Edits to a minibinder against a FabA/FabZ dehydratase

The binder covered a mixed surface on beta-hydroxyacyl-(acyl-carrier-protein) dehydratase, a FabA/FabZ protein from Pseudomonadota. Part of that surface was a helix bearing both aliphatic and acidic side chains. The rest came from a short helical segment and from loops rich in proline, glycine and aromatic residues.

The target sequence, which may be one domain of the protein: MADFHWIVPNDHPAFAGHFPGKPIVPGVVLLDRAILFAEQLLGQPNLAWQVGNAKFFSPVGPAENLIFALEAKASGSIAFTVRTADRDVASGSLKPPTP

The starting design, a minibinder of 92 residues: SREYTLEELFSIFFPKDLVEGRFRAVAKDKEIGYRLLRTTVTYYKSAKEEGIPLGMSKEDYIKALEILLEAFKDYDSETVKEGRRVLAELNQ

The two are predicted to dock like this:
Amino acid sequence: MADFHWIVPNDHPAFAGHFPGKPIVPGVVLLDRAILFAEQLLGQPNLAWQVGNAKFFSPVGPAENLIFALEAKASGSIAFTVRTADRDVASGSLKPPTP
Amino acid sequence: SREYTLEELFSIFFPKDLVEGRFRAVAKDKEIGYRLLRTTVTYYKSAKEEGIPLGMSKEDYIKALEILLEAFKDYDSETVKEGRRVLAELNQ
């Protein structure tokens, strides 16, 4: 299992425009980060991933420190969880292409 | 805490009147915008292959792809080619 840290940028372009309240990170942005870290874990950029069983438990906003825990399984899939210091944010699986 | 589907979270985070504006803003950042195009295409293909929900309405998916593909139309990449294929499929 490998841990990756990401501090949500205050100026992430997904926060642009009108927010009637607190800005919130879109789920696809979290998935993009999970994929980025999975590619780092495998040392292989630009893989054709499959995303499975994504679940989201808590919204997160700017400046939050997210911890992505990735675990490569014997099946070849990578399980990921996303948390802050005190709460669960998301979980899911990523499957790299098979030969 | 309870589980949310990707579509529920999308609706909370991207109210209908903000979807287009958010993707236009993302598309102006060439690094982040291109990565989001790749992730959007990746998730669509995964959802179709696995038979799971898209995580946002078909209309919103089409709008997002239109905006992102226009911004990166001059890139010679498999992501852009796949994105155009996905957009064509969604418009059937």

All structures were computed, and each change in binding reflects how a prediction model rated the variant's interface, with nothing measured. Each round was made on, and compared with, the best design up to that point, called the template.

Round 1 changed arginine 35 to methionine in the binder's third helix, and predicted affinity decreased. The arginine had lain against target Asp32 and Leu36, forming a salt bridge with the aspartate and a hydrogen bond to its backbone. Methionine keeps a long, flexible chain but can supply neither polar interaction, which probably explains the loss. The variant could not be placed reliably on the target, so its contacts were unknown.

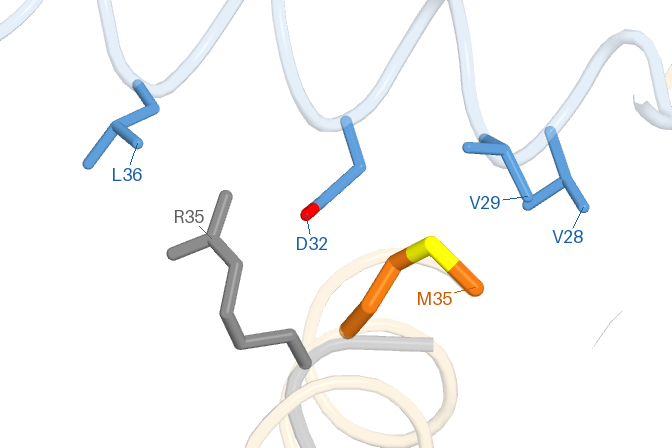
Arginine 35 to methionine, with the old side chain in gray, the new one in orange, and target Val28, Val29, Asp32 and Leu36 in blue. Here and below, any dashes link polar atoms that lie close in one sampled model; the description keeps to bonds found in a majority of the models.

In round 2, threonine 39 to glutamine, one turn further along that helix, came out behind in the prediction. The threonine had rested on target Leu31 and Asp32 and hydrogen-bonded to the aspartate. Glutamine can also donate a hydrogen bond, but its polar group sits further from the backbone and may have overshot this partner. The modelled complex was too uncertain to confirm that.

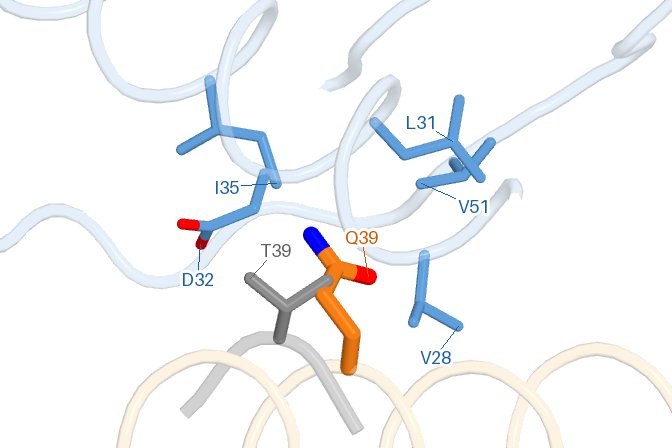
Threonine 39 to glutamine, with target Val28, Leu31, Asp32, Ile35 and Val51.

Leucine 18 to serine, in the loop before the binder's second helix, was expected to reduce affinity in round 3. The leucine had only grazed target His18, and the serine variant had no dependable binding geometry. So light a contact did not explain the result.

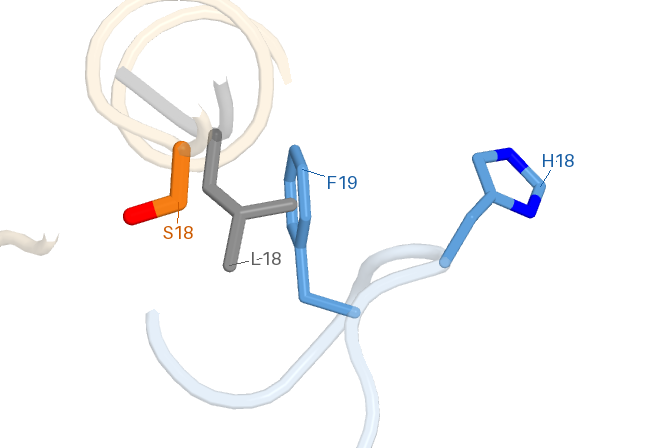
Leucine 18 to serine, beside target His18 and Phe19.

Round 4 tried threonine 39 to isoleucine, and predicted affinity decreased. Isoleucine is branched like threonine and might have suited target Leu31, but it is larger and lacks the hydroxyl that bonded to target Asp32. No trustworthy placement emerged. Taken with the glutamine result, this suggested that the position favored a small side chain with a hydrogen-bonding group close to the helix.

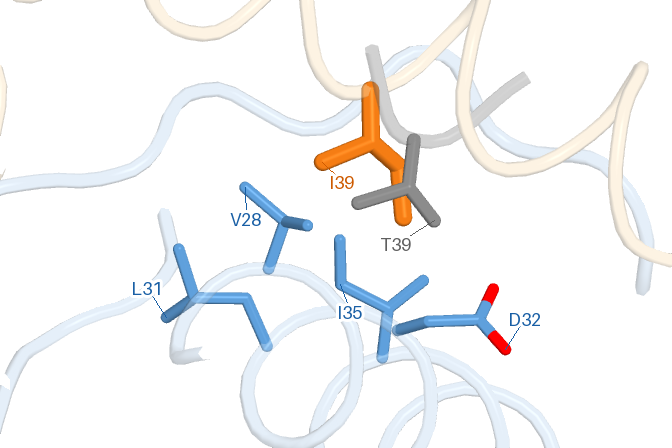
Threonine 39 to isoleucine, with target Val28, Leu31, Asp32 and Ile35.

With tyrosine 43 to phenylalanine, also in the third helix, round 5 came out behind in the prediction. The tyrosine had sat against target Leu31 and Val51, whereas the variant's position on the target was unresolved. Phenylalanine removes only the hydroxyl and should suit such nonpolar neighbors, so the contacts left this loss unexplained.

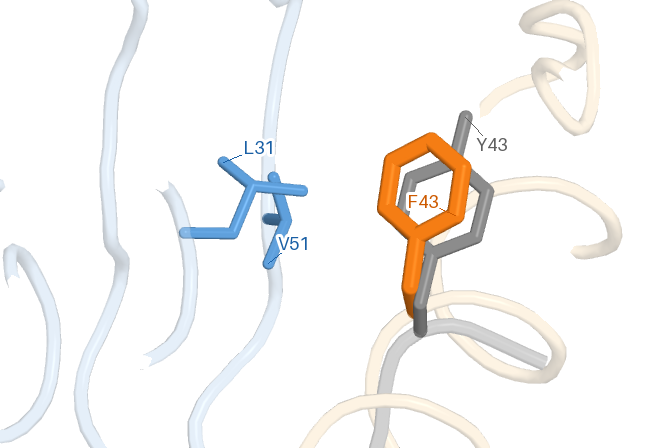
Tyrosine 43 to phenylalanine, next to target Leu31 and Val51.

The edit in round 6, arginine 35 to tyrosine, was expected to reduce affinity. An aromatic ring could in principle cover target Leu36, but a neutral phenol cannot replace the salt bridge to target Asp32. The model did not settle on a bound arrangement, so the role of the missing charge remained an inference.

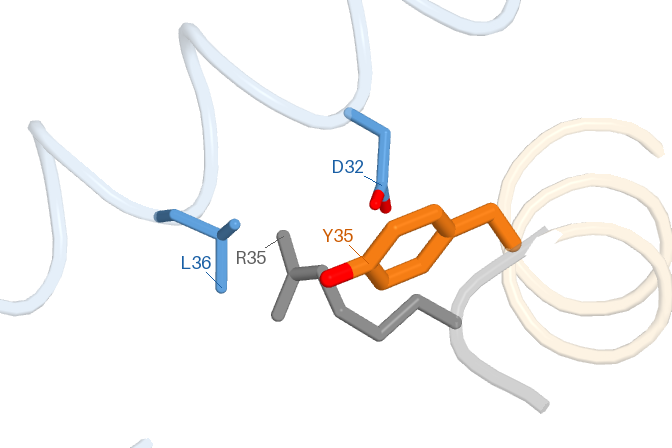
Arginine 35 to tyrosine, with target Asp32 and Leu36.

Round 7 changed arginine 35 to histidine and came out behind in the prediction. Histidine is shorter than arginine and mostly uncharged at neutral pH, making it a poor substitute opposite target Asp32. Its contacts could not be read with confidence. Methionine, tyrosine and histidine differ widely in shape, and their shared outcome pointed to the value of a positive charge on a long side chain.

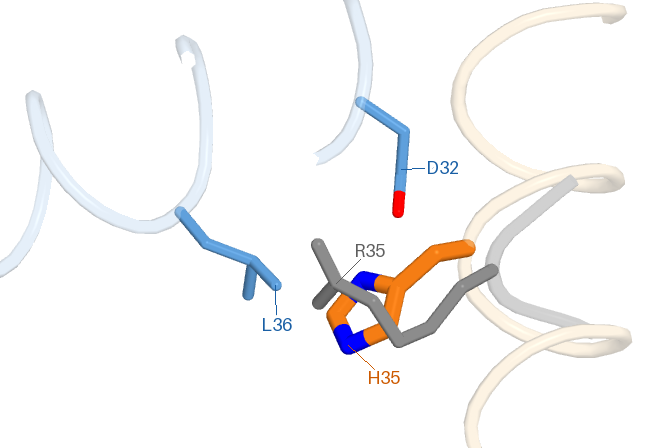
Arginine 35 to histidine, with target Asp32 and Leu36.

In round 8, phenylalanine 14 to valine, in the loop after the binder's first helix, left predicted affinity about the same. The phenylalanine had leaned on target Pro26, while the valine met target Phe19 instead. Binder Leu9 also gained contact with target Pro59, and binder Thr39 with target Val28. These nonpolar contacts may have offset the loss of the ring. The starting design remained the template.

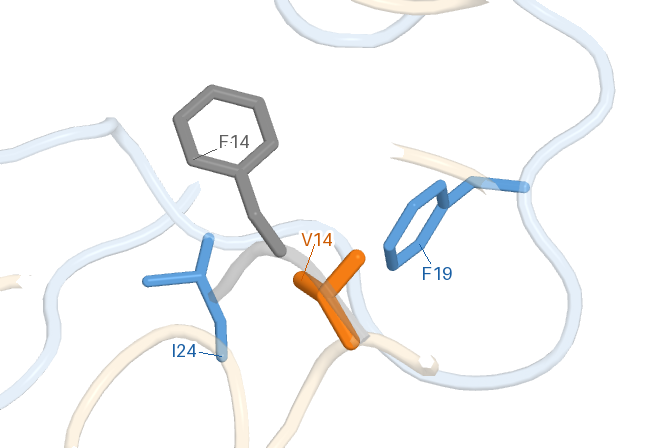
Phenylalanine 14 to valine near target Phe19 and Ile24, with the old binder superimposed on the new pose.

Round 9 changed arginine 22 to valine in the second helix, and predicted affinity increased greatly. The arginine had hydrogen-bonded to the backbone of target Ala14, Ala16 and His18 and touched target Phe19. Valine simply sat against Ala14, while in the binder's third helix Leu36 gained contact with target Asp32 and Thr39 with target Val28. Arginine is costly to strip of water, and here it had no salt bridge in return. A compact nonpolar residue plausibly avoided that cost and let the neighboring helix seat better, a reminder that hydrogen bonds alone do not make a residue favorable. This variant became the template.

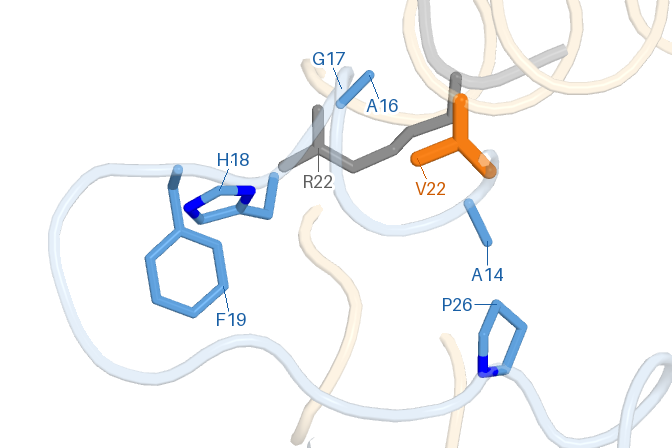
Arginine 22 to valine, among target Ala14, Ala16, Gly17, His18, Phe19 and Pro26.

Isoleucine 52 to leucine, in the loop after the third helix, came out ahead in the prediction in round 10. Local contact was faint either way, with isoleucine brushing target Val51 and Gly52, and leucine brushing Val51 and Asn53. The larger differences lay elsewhere. Binder Ile12 formed backbone-to-backbone hydrogen bonds with target Gly27 and Val28, and binder Leu9 reached target Pro59. Meanwhile binder Glu3 lost its salt bridge to target Lys55, and target Phe56 lost its backbone bond with binder Tyr4 and its contact with binder Leu6. The new backbone pairing at the start of the target helix may have outweighed those losses, though how the edit brought it about was unclear. Leu52 was carried forward.

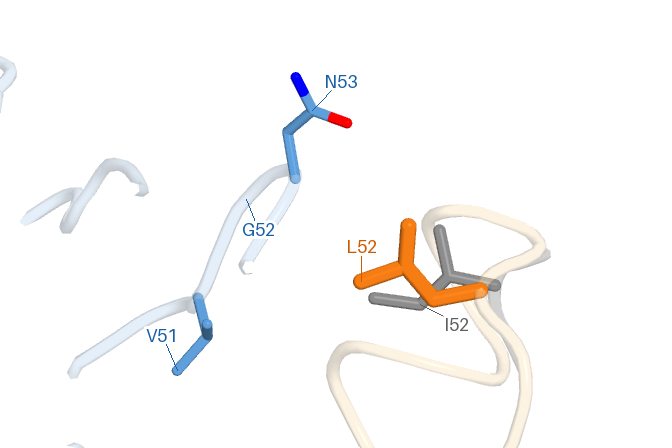
Isoleucine 52 to leucine, alongside target Val51, Gly52 and Asn53.

In round 11, glycine 21 to serine in the second helix came out level in the prediction. Glycine had made only glancing contact with target Gly17, whereas serine pressed against it and hydrogen-bonded to its backbone. The new bond may only have repaid the hydroxyl's lost bonds to water. The edit was not kept.

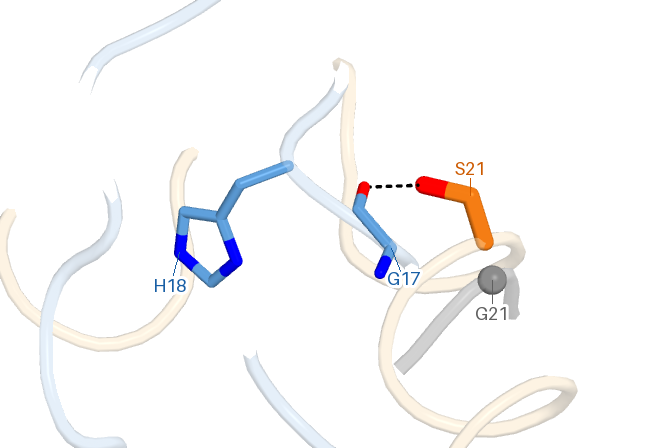
Glycine 21 to serine, near target Gly17 and His18.

Round 12 changed arginine 38 to histidine in the third helix, and predicted affinity decreased sharply. The arginine had formed a salt bridge with target Glu39, but the histidine merely skimmed target Leu47, and the binder shifted on the target. Binder Ile12 lost its backbone bonds to target Gly27 and Val28 and its contact with Phe56. New contacts from binder Leu6 to target Phe56, and from binder Phe13 to target Ile24 and Pro59, did not compensate. Histidine probably lacked both the reach and the charge to pair with the glutamate.

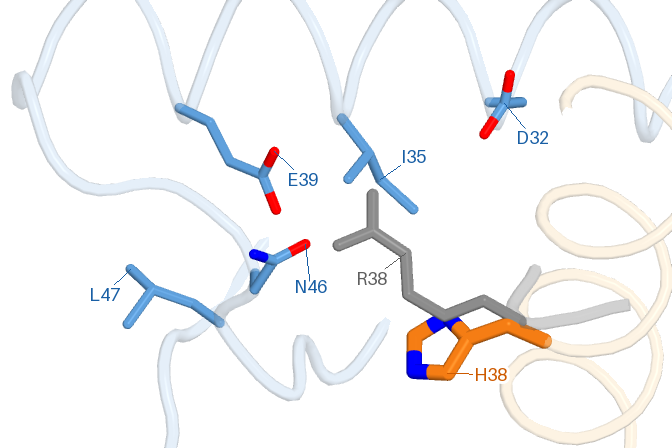
Arginine 38 to histidine, with target Asp32, Ile35, Glu39, Asn46 and Leu47.

Phenylalanine 13 to tyrosine, in the loop after the first helix, was expected to reduce affinity in round 13. The phenylalanine had rested on target Val28, whereas the tyrosine lay against target Ile24 and Pro59. Binder Tyr4 regained its backbone bond with target Phe56 and binder Leu6 met target Gly27, but binder Ile12 lost its backbone pairing and its contact with target Phe56. The added hydroxyl may have been poorly suited to the nonpolar site by Val28, displacing the ring and the loop with it.

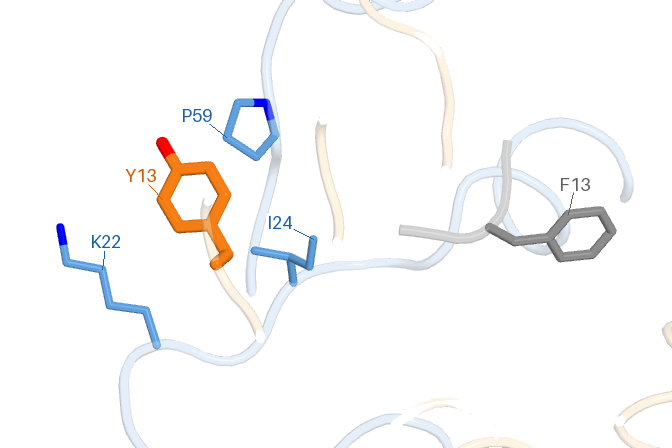
Phenylalanine 13 to tyrosine near target Lys22, Ile24 and Pro59, with the old binder overlaid on the new pose.

Round 14, leucine 36 to arginine in the third helix, came out far behind in the prediction. The leucine had fitted against target Val28, Val29 and Asp32, and the arginine variant yielded no credible bound structure. Although the aspartate might look like a partner for arginine, the valines made this a largely nonpolar site, where a bulky charged group was probably hard to bury.

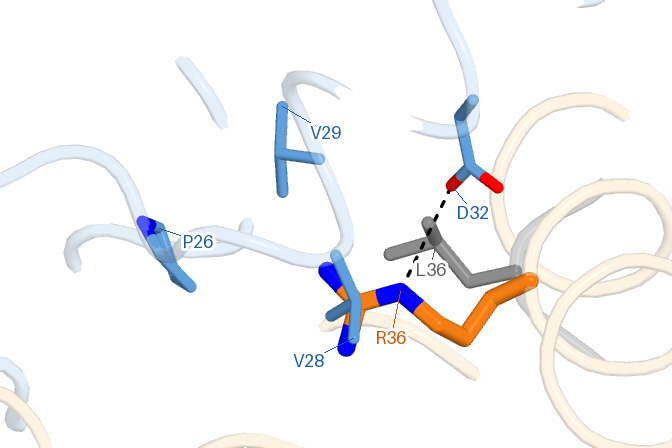
Leucine 36 to arginine, with target Pro26, Val28, Val29 and Asp32.

In round 15, phenylalanine 10 to threonine in the first helix was expected to enhance affinity substantially. The phenylalanine had contacted target Phe56 and Phe57, and the smaller threonine kept both while extending contact to Ser58 and Pro59. Binder Pro15, Ile32 and Ser46 gained contacts with target Phe19, His12 and Gln50, respectively. Binder Leu9 and Leu18 parted from target Pro59 and His18, and binder Ile12 lost its backbone bond with target Gly27. Removing the bulky ring may have let the helix lie closer along the target loop. Thr10 joined Val22 and Leu52 in the template.

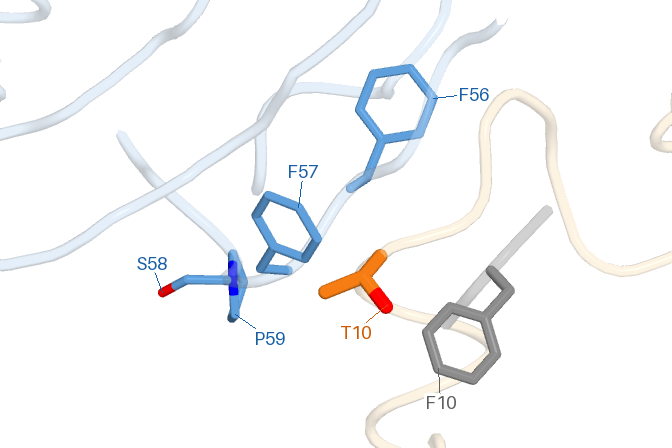
Phenylalanine 10 to threonine beside target Phe56, Phe57, Ser58 and Pro59, with the old binder superimposed on the new pose.

Round 16 combined phenylalanine 14 to proline with leucine 36 to isoleucine, and predicted affinity increased. In the binder loop, the phenylalanine had by then been touching target His18 and Pro26, of which proline retained His18. In the third helix, isoleucine kept the leucine's contacts with target Val29 and Asp32 but gave up Val28. Binder Leu18 gained target Pro20, while binder Val22, Val26 and Leu52 lost contact with target Ala14, Pro13 and Asn53, respectively. These changes did not readily explain the gain. Proline may have stiffened the loop while isoleucine, unlike arginine, kept its site nonpolar, but neither edit was tested alone and neither could be credited. Both entered the template.

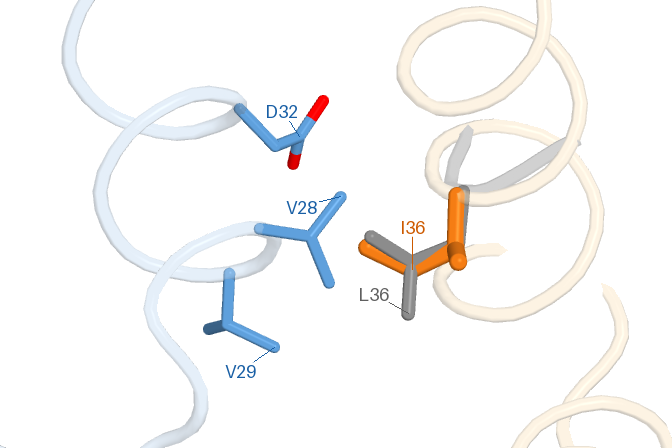
Leucine 36 to isoleucine, with target Val28, Val29 and Asp32.

Alanine 25 to leucine, in the second helix, made no appreciable difference to predicted affinity in round 17. Alanine had lain just within reach of target Pro13 and Ala16. Leucine made fuller contact with Ala16, and binder Leu52 regained target Asn53. The site apparently had room for a larger side chain without rewarding it, and the template kept its alanine.

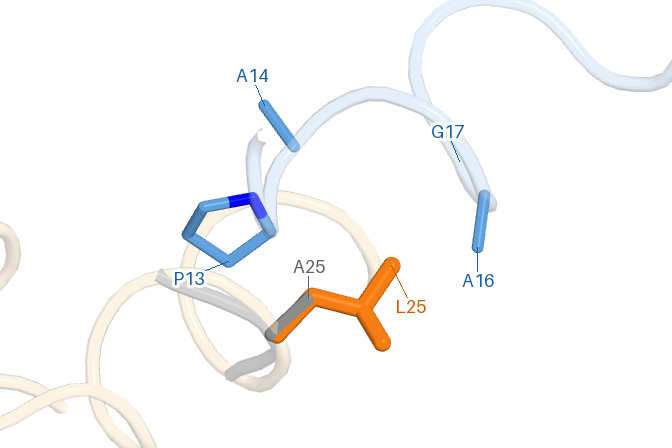
Alanine 25 to leucine, near target Pro13, Ala14, Ala16 and Gly17.

Round 18 changed leucine 52 to methionine and came out about even with the template in the prediction. Both side chains lay against target Gly52. Glycine offers only backbone to rest on, which either nonpolar chain could presumably cover. Leucine stayed.

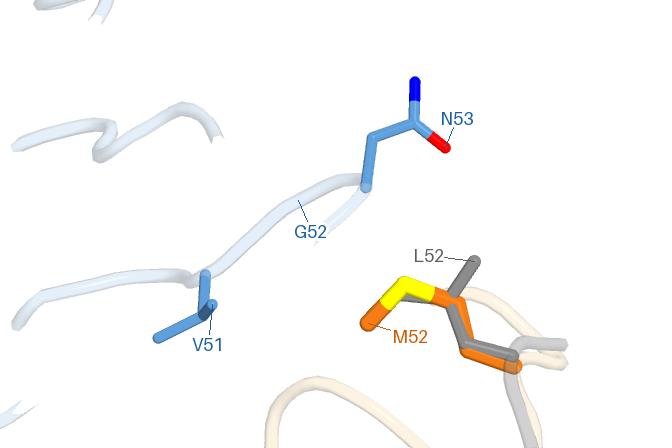
Leucine 52 to methionine, alongside target Val51, Gly52 and Asn53.

In round 19, glutamate 50 to leucine, toward the end of the third helix, was expected to leave affinity essentially unchanged. The glutamate had both touched and hydrogen-bonded to target Gln50. Leucine preserved the contact, and binder Glu49 took up a hydrogen bond to the same glutamine, which may have balanced the exchange. The edit was not carried forward.

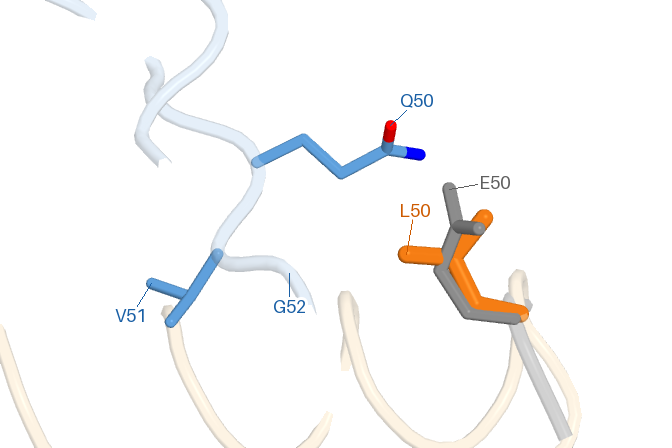
Glutamate 50 to leucine, with target Gln50, Val51 and Gly52.

The best design overall was the template from round 16. It carried phenylalanine 10 to threonine, phenylalanine 14 to proline, arginine 22 to valine, leucine 36 to isoleucine and isoleucine 52 to leucine. It came out far ahead of the starting design in the prediction, and its interface was modelled with confidence.

Its sequence: SREYTLEELTSIFPPKDLVEGVFRAVAKDKEIGYRILRTTVTYYKSAKEEGLPLGMSKEDYIKALEILLEAFKDYDSETVKEGRRVLAELNQ

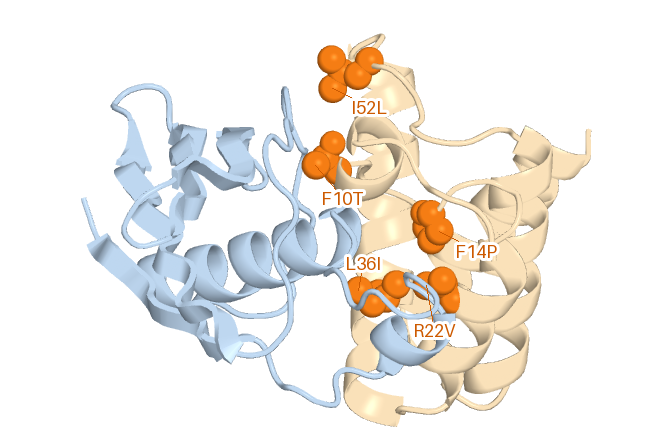
The whole final complex, with the target in pale blue, the binder in pale orange, and side chains that differ from the start as orange spheres.

The predictions favored a binder whose third helix matched both the acidic and the nonpolar parts of the target helix. That meant long, positive side chains at binder positions 35 and 38, facing target Asp32 and Glu39, and a small hydroxyl-bearing threonine at 39 to bond with target Asp32. It also meant leucine or isoleucine at binder position 36, by target Val29, and tyrosine at 43, against target Leu31 and Val51. Away from that helix, compact residues were preferred, with binder Thr10 along the target loop from Phe56 to Pro59 and binder Val22 ending up against target Gly17 and His18. The best design also held binder Phe13 on target Val28 and paired the backbone of binder Ser11 and Ile12 with target Gly27 and Val28. Leucine was favored over serine at binder position 18 and over isoleucine at 52, where methionine served about as well.

In the binder, the predictions argued against removing the charge at 35 or 38, introducing arginine at 36, enlarging Thr39, adding a hydroxyl to Phe13 or taking one from Tyr43. They also disfavored the bulky phenylalanine at 10 and arginine at 22. An extra hydrogen bond at 21, more nonpolar bulk at 25 and a leucine at 50 were tolerated but brought no predicted gain in affinity.